# A nanobody against a clostridial DUF1659 protein

An asparagine with an exposed stretch of backbone lay at the centre of the site studied on the DUF1659 domain-containing protein from *Clostridium*. Around it were several glutamates, a lysine-bearing hairpin and part of a helix. All structures and outcomes below were computed predictions, and none was measured at the bench.

Target: MAVIKNLRTKSLIVEMESGVDKNGKTTFRKKTFSNIKLDATDESIYAVANAISKILAPETNEYLLDELSVLSKSE

Starting nanobody: DVQLVESGGGVVQPGGSLRLSCVASGYTGSFGIQGWYRQAPGKEREKVAHIGRSGFTYYADSAKGRFTISRDESKNTVYLQMNSLRPEDTAAYYCRATAYDTRVLYWGQGTLVTVSS

Predicted complex (target, then binder):
Amino acid sequence: MAVIKNLRTKSLIVEMESGVDKNGKTTFRKKTFSNIKLDATDESIYAVANAISKILAPETNEYLLDELSVLSKSE
Amino acid sequence: DVQLVESGGGVVQPGGSLRLSCVASGYTGSFGIQGWYRQAPGKEREKVAHIGRSGFTYYADSAKGRFTISRDESKNTVYLQMNSLRPEDTAAYYCRATAYDTRVLYWGQGTLVTVSS
Repeated sequence: MAVIKNLRTKSLIVEMESGVDKNGKTTFRKKTFSNIKLDATDESIYAVANAISKILAPETNEYLLDELSVLSKSE
Repeated sequence: DVQLVESGGGVVQPGGSLRLSCVASGYTGSFGIQGWYRQAPGKEREKVAHIGRSGFTYYADSAKGRFTISRDESKNTVYLQMNSLRPEDTAAYYCRATAYDTRVLYWGQGTLVTVSS
């Protein structure tokens, strides 16, 4: 008997600085790009994130990869 | 406390190069966006370049193709390599960084760059 992990979804999250609040702290926003192909490589996802940031989000701070997997027993 | 200290400014002729450094001290966490701004006398402070935690870089139109921002995490240092300098680049250059965990924004004291023959 073994526990298996099956990847179900991938999403790219691009985090951007969006300004400074009334307390002088920086604020951040996130934009989520769902339905990334499960076999997409980390390198290709990173390249897409860079391309998006050049066009849409120049205040980009970081790229996050959100992965959801199902855990189950074999047998 | 976090402090940002710039260095590397000076007087150069048009067409010359300078490398600015911004050393962070008093820090235990990660920075968010780190960048360089400049302010010429009588003008508003303007962004020159920035770099995010994942390595994305942005350059103002005035800097594209001439300036390069980079980071050495082992030295807590952010650099601005400035090539093909012009008199219009004359300004005080300031380092800016956000402490990611506290969201506190820090500025350095500035380093003066003068491009003149």

Numbering is sequential along each chain and follows no antibody scheme. Residues belong to the binder unless labelled as the target's. Each round mutated the incumbent, the best design so far.

## Round 1: R103K

R103K altered CDR3, where Arg103 packed against target Lys25 and Phe28 and hydrogen-bonded through its backbone to target Thr26. This binder was predicted to underperform the incumbent by far, and yielded no reliable pose. Lysine preserved the charge, so arginine's flat guanidinium group probably mattered.

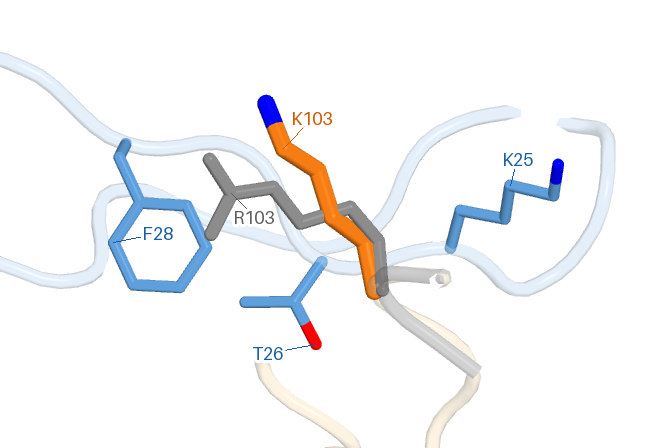
R103K beside target Lys25, Thr26 and Phe28, with the old side chain gray, the new one orange and target residues blue. Each close-up shows one of several predicted models, with close polar atoms joined by dashes; the discussion ignores those that don't recur across predictions.

## Round 2: R53Y/R103Q

R53Y/R103Q replaced Arg103 together with CDR2's Arg53, which made backbone hydrogen bonds to target Asn61 and a salt bridge to target Glu62. Predicted affinity fell sharply. The complex could not be modelled with confidence, although round 1 suggested that losing Arg103 might suffice.

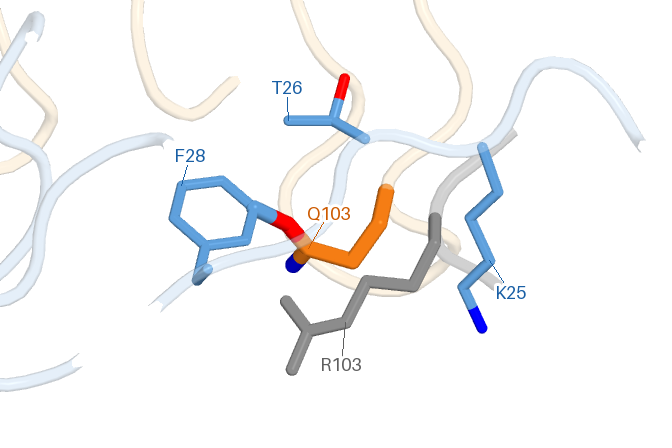
R103Q with target Lys25, Thr26 and Phe28.

## Round 3: R96S/V104D

R96S/V104D changed two CDR3 residues: Arg96, salt-bridged to target Glu17, and Val104, resting on target Lys25. Placed in the incumbent, the pair shifted predicted binding unfavorably. Ser96 made no lasting contact, while Asp104 formed a salt bridge with target Lys25. That bridge and new hydrogen bonds from Thr98 and Thr102 apparently did not offset the losses.

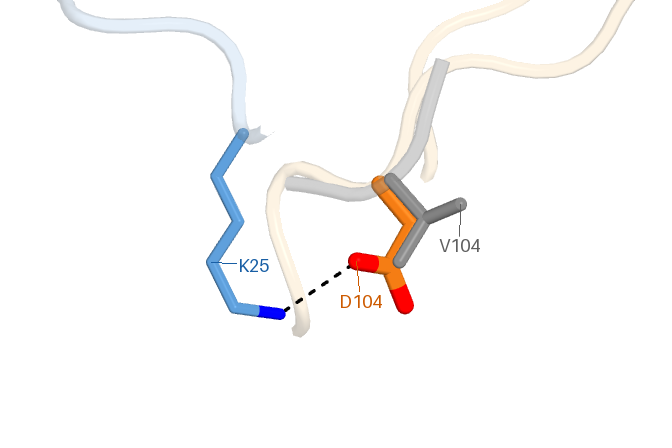
V104D with target Lys25.

## Round 4: G52A

G52A added a methyl group in CDR2, where Gly52 only grazed target Thr60 and Asn61. The binder was predicted to fall far behind the incumbent, without a dependable pose. Even a methyl may have crowded this close approach to the target's backbone.

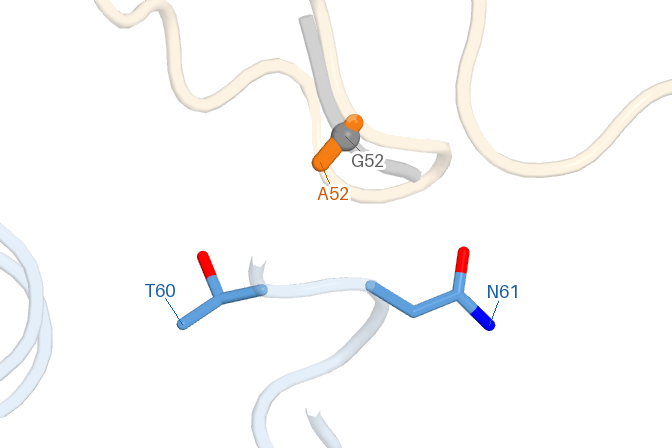
G52A with target Thr60 and Asn61.

## Round 5: S54T/T98Q

S54T/T98Q enlarged two polar residues. CDR2's Ser54 hydrogen-bonded to target Tyr46, Asn61 and Tyr63; CDR3's Thr98 hydrogen-bonded to target Glu17 and touched target Thr26 and Phe28. Computed affinity dropped steeply. No pose was secure, and either mutation could have been responsible.

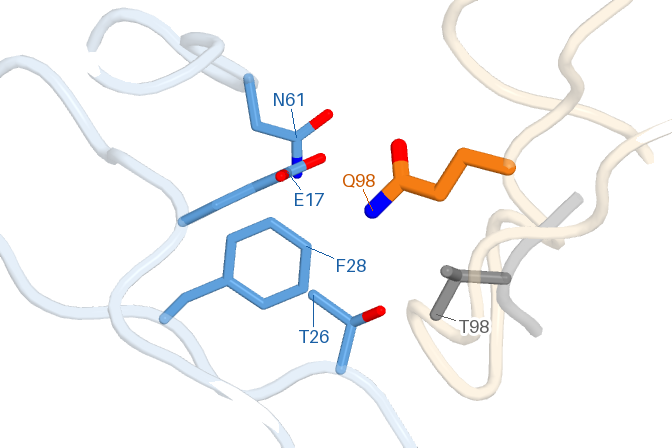
T98Q with target Glu17, Thr26, Phe28 and Asn61.

## Round 6: S54I

S54I put a branched hydrocarbon into that same serine's hydrogen-bond network. In the incumbent, it was predicted to harm binding greatly, leaving the pose unresolved. Isoleucine was probably too bulky, and lacked a hydroxyl for the backbone of target Tyr63.

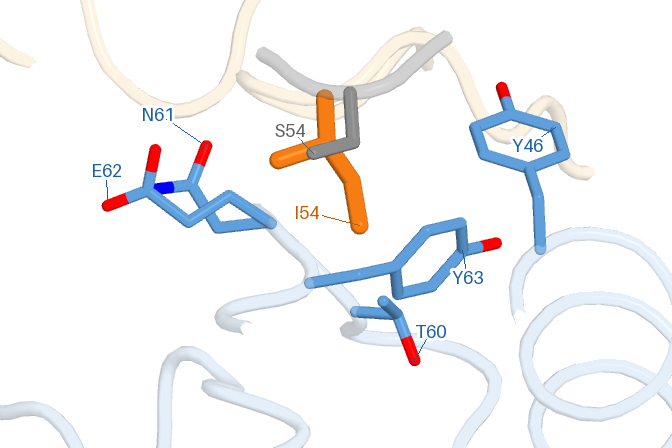
S54I laid onto the incumbent's pose, with target Tyr46, Asn61, Glu62 and Tyr63.

## Round 7: R96P/T98L

R96P/T98L substituted nonpolar residues for two partners of target Glu17. This binder was predicted to trail the incumbent badly and had no convincing pose. Lost polar contacts, or proline distorting the base of CDR3, might have explained this.

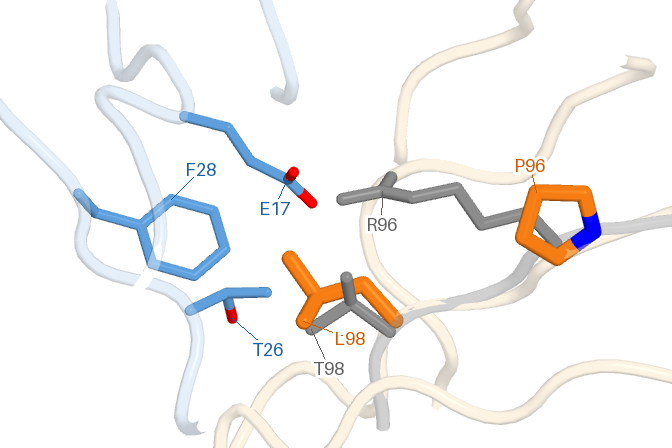
R96P/T98L laid onto the incumbent's pose, with target Glu17, Thr26 and Phe28.

## Round 8: R53H/T102E

R53H/T102E replaced the arginine paired with target Glu62 and a CDR3 threonine that just brushed target Lys25. Predicted affinity decreased greatly, and no trustworthy pose emerged. The pair made the binder more negative, perhaps a liability near so many target glutamates.

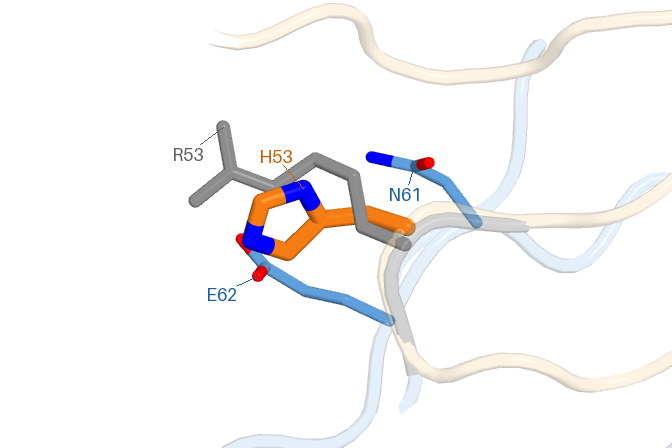
R53H laid onto the incumbent's pose, with target Asn61 and Glu62.

## Round 9: I33P/R53Y

I33P/R53Y combined the tyrosine at 53 with a mutation in CDR1, where Ile33 touched target Glu17, Glu59, Thr60 and Asn61. The pair shifted predicted binding favorably, and this variant became the incumbent.

Pro33 packed on target Glu17, Phe28 and Asn61, without isoleucine's backbone hydrogen bond. Tyr53 gave up the salt bridge but retained its packing and backbone bonds to target Asn61. Thr98 moved its hydrogen bond from target Glu17 to target Thr26. Proline may have stiffened CDR1, though neither mutation could be credited separately.

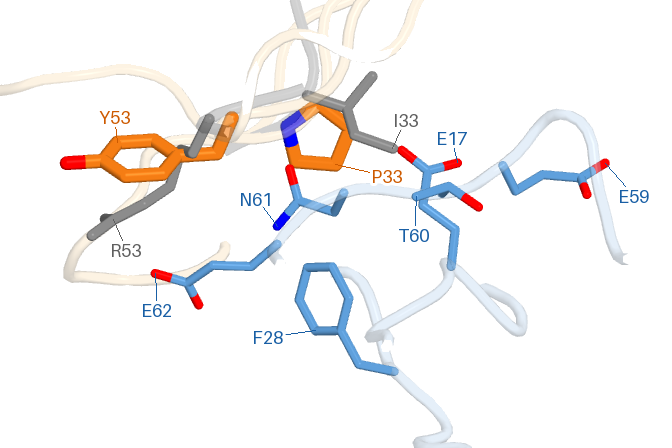
I33P/R53Y with target Glu17, Phe28, Glu59, Asn61 and Glu62.

## Round 10: T98I

T98I removed the hydroxyl now bonded to target Thr26. The binder was predicted to underperform the incumbent. Ile98 packed on target Glu17 and Thr26, but nonpolar contact seemed a poor substitute for the hydrogen bond.

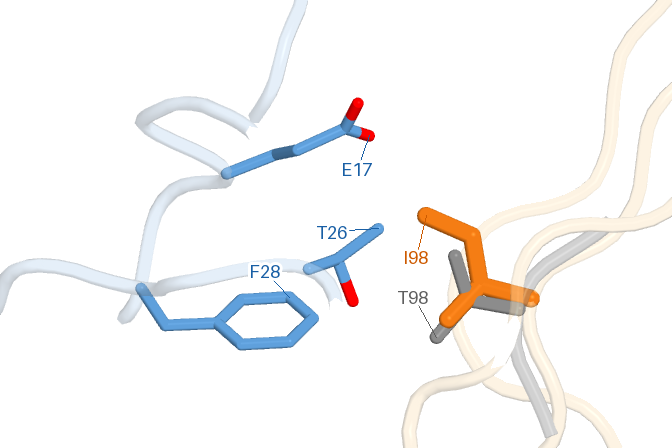
T98I with target Glu17, Thr26 and Phe28.

## Round 11: V104E

V104E introduced an acid where valine lay against target Lys25. Modelled affinity fell markedly. Glu104 still packed on the lysine but formed no salt bridge, so its charge may have gone uncompensated. The contacts did not explain so large a loss.

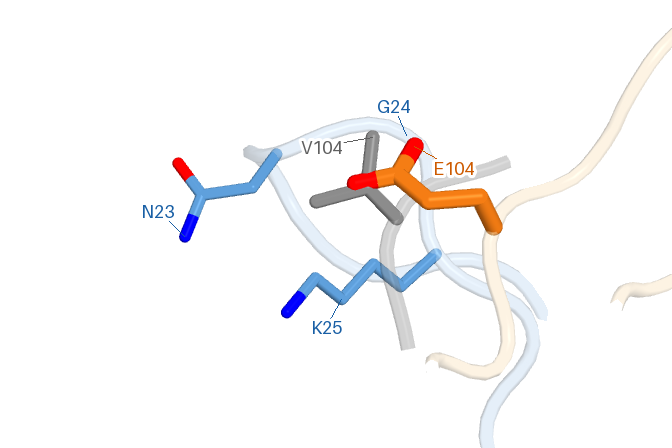
V104E with target Asn23, Gly24 and Lys25.

## Round 12: F56W/R103A

F56W/R103A enlarged CDR2's Phe56, which rested on target Ser53, Lys54, Pro58 and Thr60, and truncated Arg103 beside target Lys25 and Phe28. Together they shifted predicted binding very unfavorably, with no credible pose. Given the sensitivity of Arg103, tryptophan could not be judged.

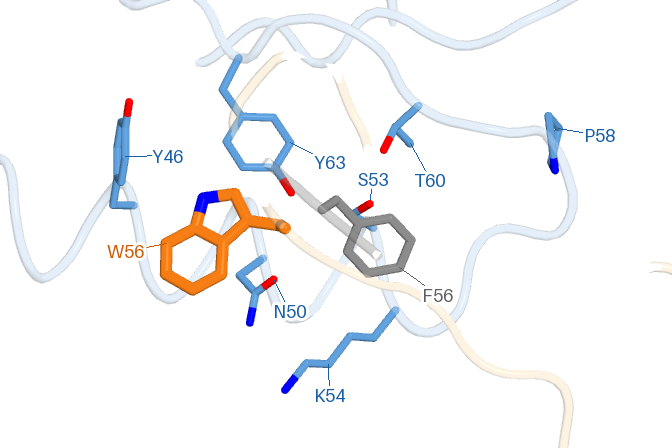
F56W with target Ser53, Lys54, Pro58 and Thr60.

## Round 13: P33S/R96S

P33S/R96S removed proline's packing on target Glu17, Phe28 and Asn61, and arginine's salt bridge to that glutamate. The binder was predicted to lag far behind the incumbent, its pose uncertain. Two small serines plausibly left this patch poorly covered.

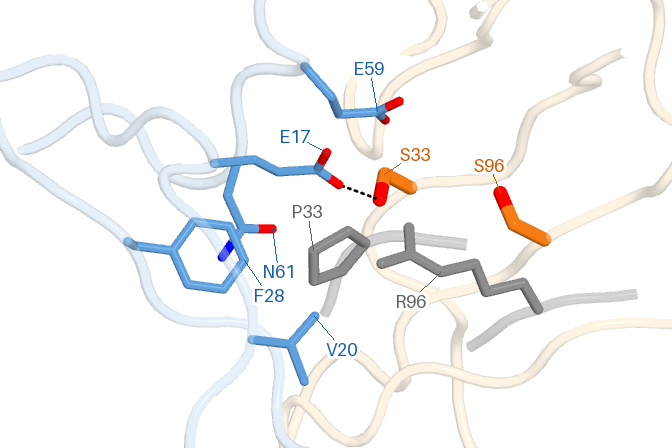
P33S/R96S with target Glu17, Phe28 and Asn61.

## Round 14: S54T

S54T, this time alone, added a methyl to the serine bonded to target Tyr46, Asn61 and Tyr63. Predicted affinity decreased severely, and the model found no firm pose. Threonine kept a hydroxyl yet fared like isoleucine, implicating bulk or branching.

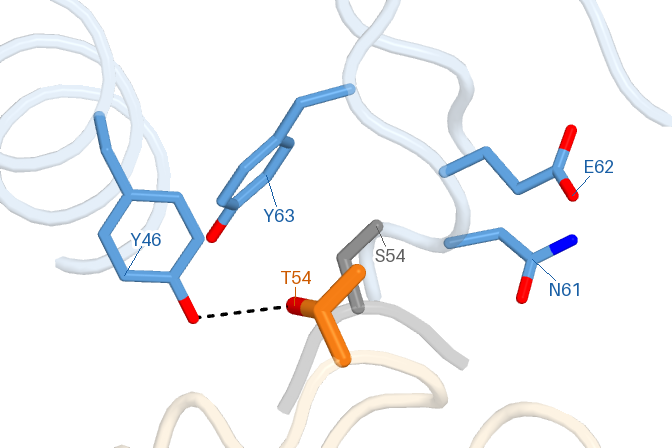
S54T with target Tyr46, Asn61, Glu62 and Tyr63.

## Round 15: V104Y

V104Y exchanged the valine on target Lys25 for an aromatic residue. It shifted predicted binding favorably and was carried forward. Tyr104 gained no new partner, but its ring may have covered the lysine's long side chain more fully.

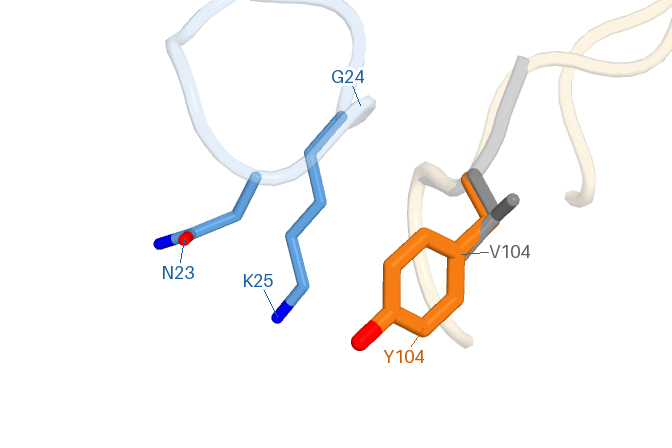
V104Y with target Asn23, Gly24 and Lys25.

## Round 16: R103G/Y104R

R103G/Y104R replaced both residues packing on target Lys25. This binder was predicted to perform far below the incumbent and could not be placed reliably. Glycine presumably forfeited the packing at 103, while Arg104 may have repelled the lysine.

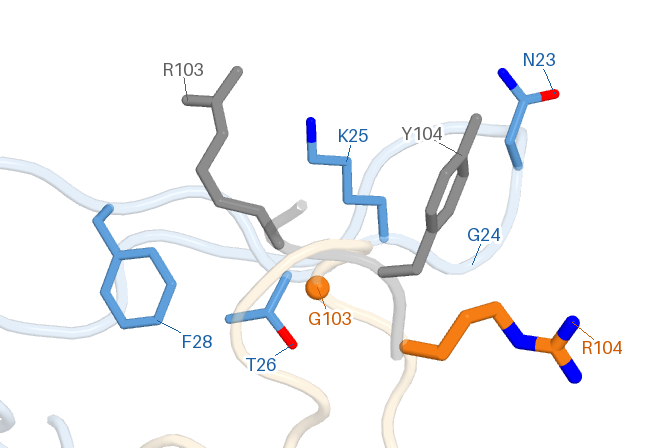
R103G/Y104R with target Lys25, Thr26 and Phe28.

## Round 17: Y104P

Y104P changed only the tyrosine against target Lys25. Computed affinity declined steeply, with no well-defined pose. Besides removing the aromatic surface, proline may have disturbed the neighbouring backbone bond from Arg103 to target Thr26.

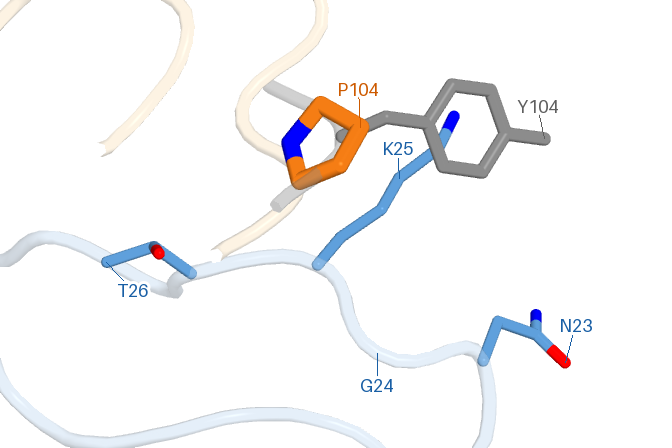
Y104P with target Gly24, Lys25 and Thr26.

## Round 18: H50R/S54E

H50R/S54E altered CDR2 at His50, which touched target Glu59, and at Ser54, beside target Asn61 and Tyr63. The pair was predicted to weaken binding greatly, and the pose was indeterminate. Earlier results at 54 made glutamate a likely cause, leaving Arg50's effect unknown.

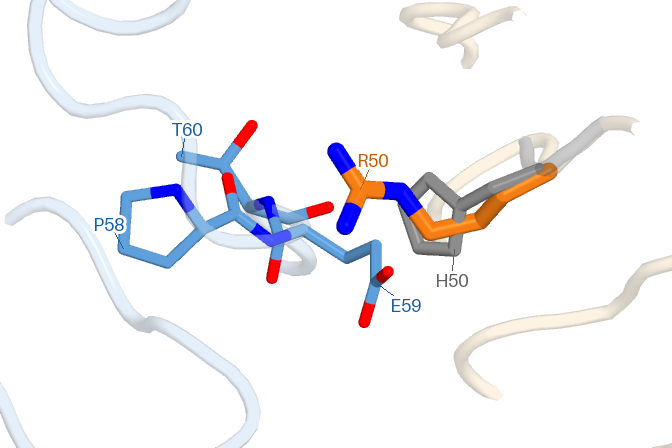
H50R laid onto the incumbent's pose, with target Pro58, Glu59 and Thr60.

## Round 19: Y53F/Y58R

Y53F/Y58R removed the hydroxyl from Tyr53, which lay on target Asn61 and Glu62, and replaced CDR2's Tyr58, by then without a stable contact. This binder was predicted to outperform the incumbent and succeeded it.

Phe53 preserved tyrosine's contacts. Arg58 formed a salt bridge with target Glu59 and hydrogen bonds to the backbone of target Ser53, Leu56 and Pro58. His50 gained hydrogen bonds to target Glu17 and Glu59, while Arg96 lost its salt bridge and Ser54 its bond to target Tyr63. Arginine suited the carbonyls at the helix end, although its contribution was not isolated.

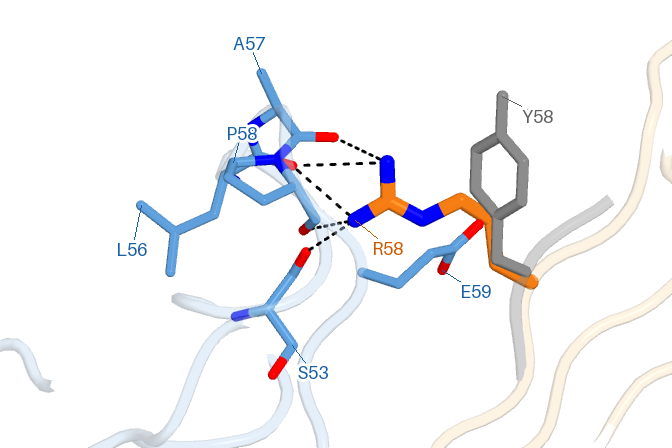
Y58R with target Ser53, Leu56, Pro58 and Glu59.

## The final design and the target's preferences

The best design carried I33P/R53F/Y58R/V104Y. Its interface was modelled confidently, and its predicted binding far exceeded that of the starting nanobody.

Final nanobody: DVQLVESGGGVVQPGGSLRLSCVASGYTGSFGPQGWYRQAPGKEREKVAHIGFSGFTRYADSAKGRFTISRDESKNTVYLQMNSLRPEDTAAYYCRATAYDTRYLYWGQGTLVTVSS

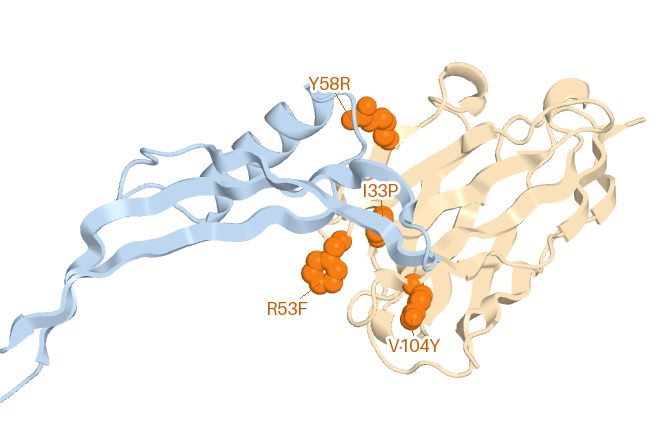
The final complex, with the target pale blue, the binder pale orange and side chains differing from the start as orange spheres.

In CDR2, the predictions favored glycine at 52 and serine at 54, probably leaving room for residues 53 and 54 to pair with the backbone of target Asn61. Aromatic residues fitted at 53 and, against the target's helix, at 56. Target Glu59 was met by framework Lys47, His50 and Arg58. Pro33 and the residues at 53 and 58 were supported only as parts of paired mutations.

In CDR3, the predictions favored a threonine hydroxyl at 98 for target Thr26 and an aromatic at 104 against target Lys25. They also favored arginine at 103, which packed on target Phe28 and, in the final design, formed a salt bridge with target Glu15. Tyr100 and Leu105 added contacts but were never varied.

The predictions argued against added bulk at 52 or 54, isoleucine at 98, glutamate or proline at 104, and replacing Arg103, even with lysine.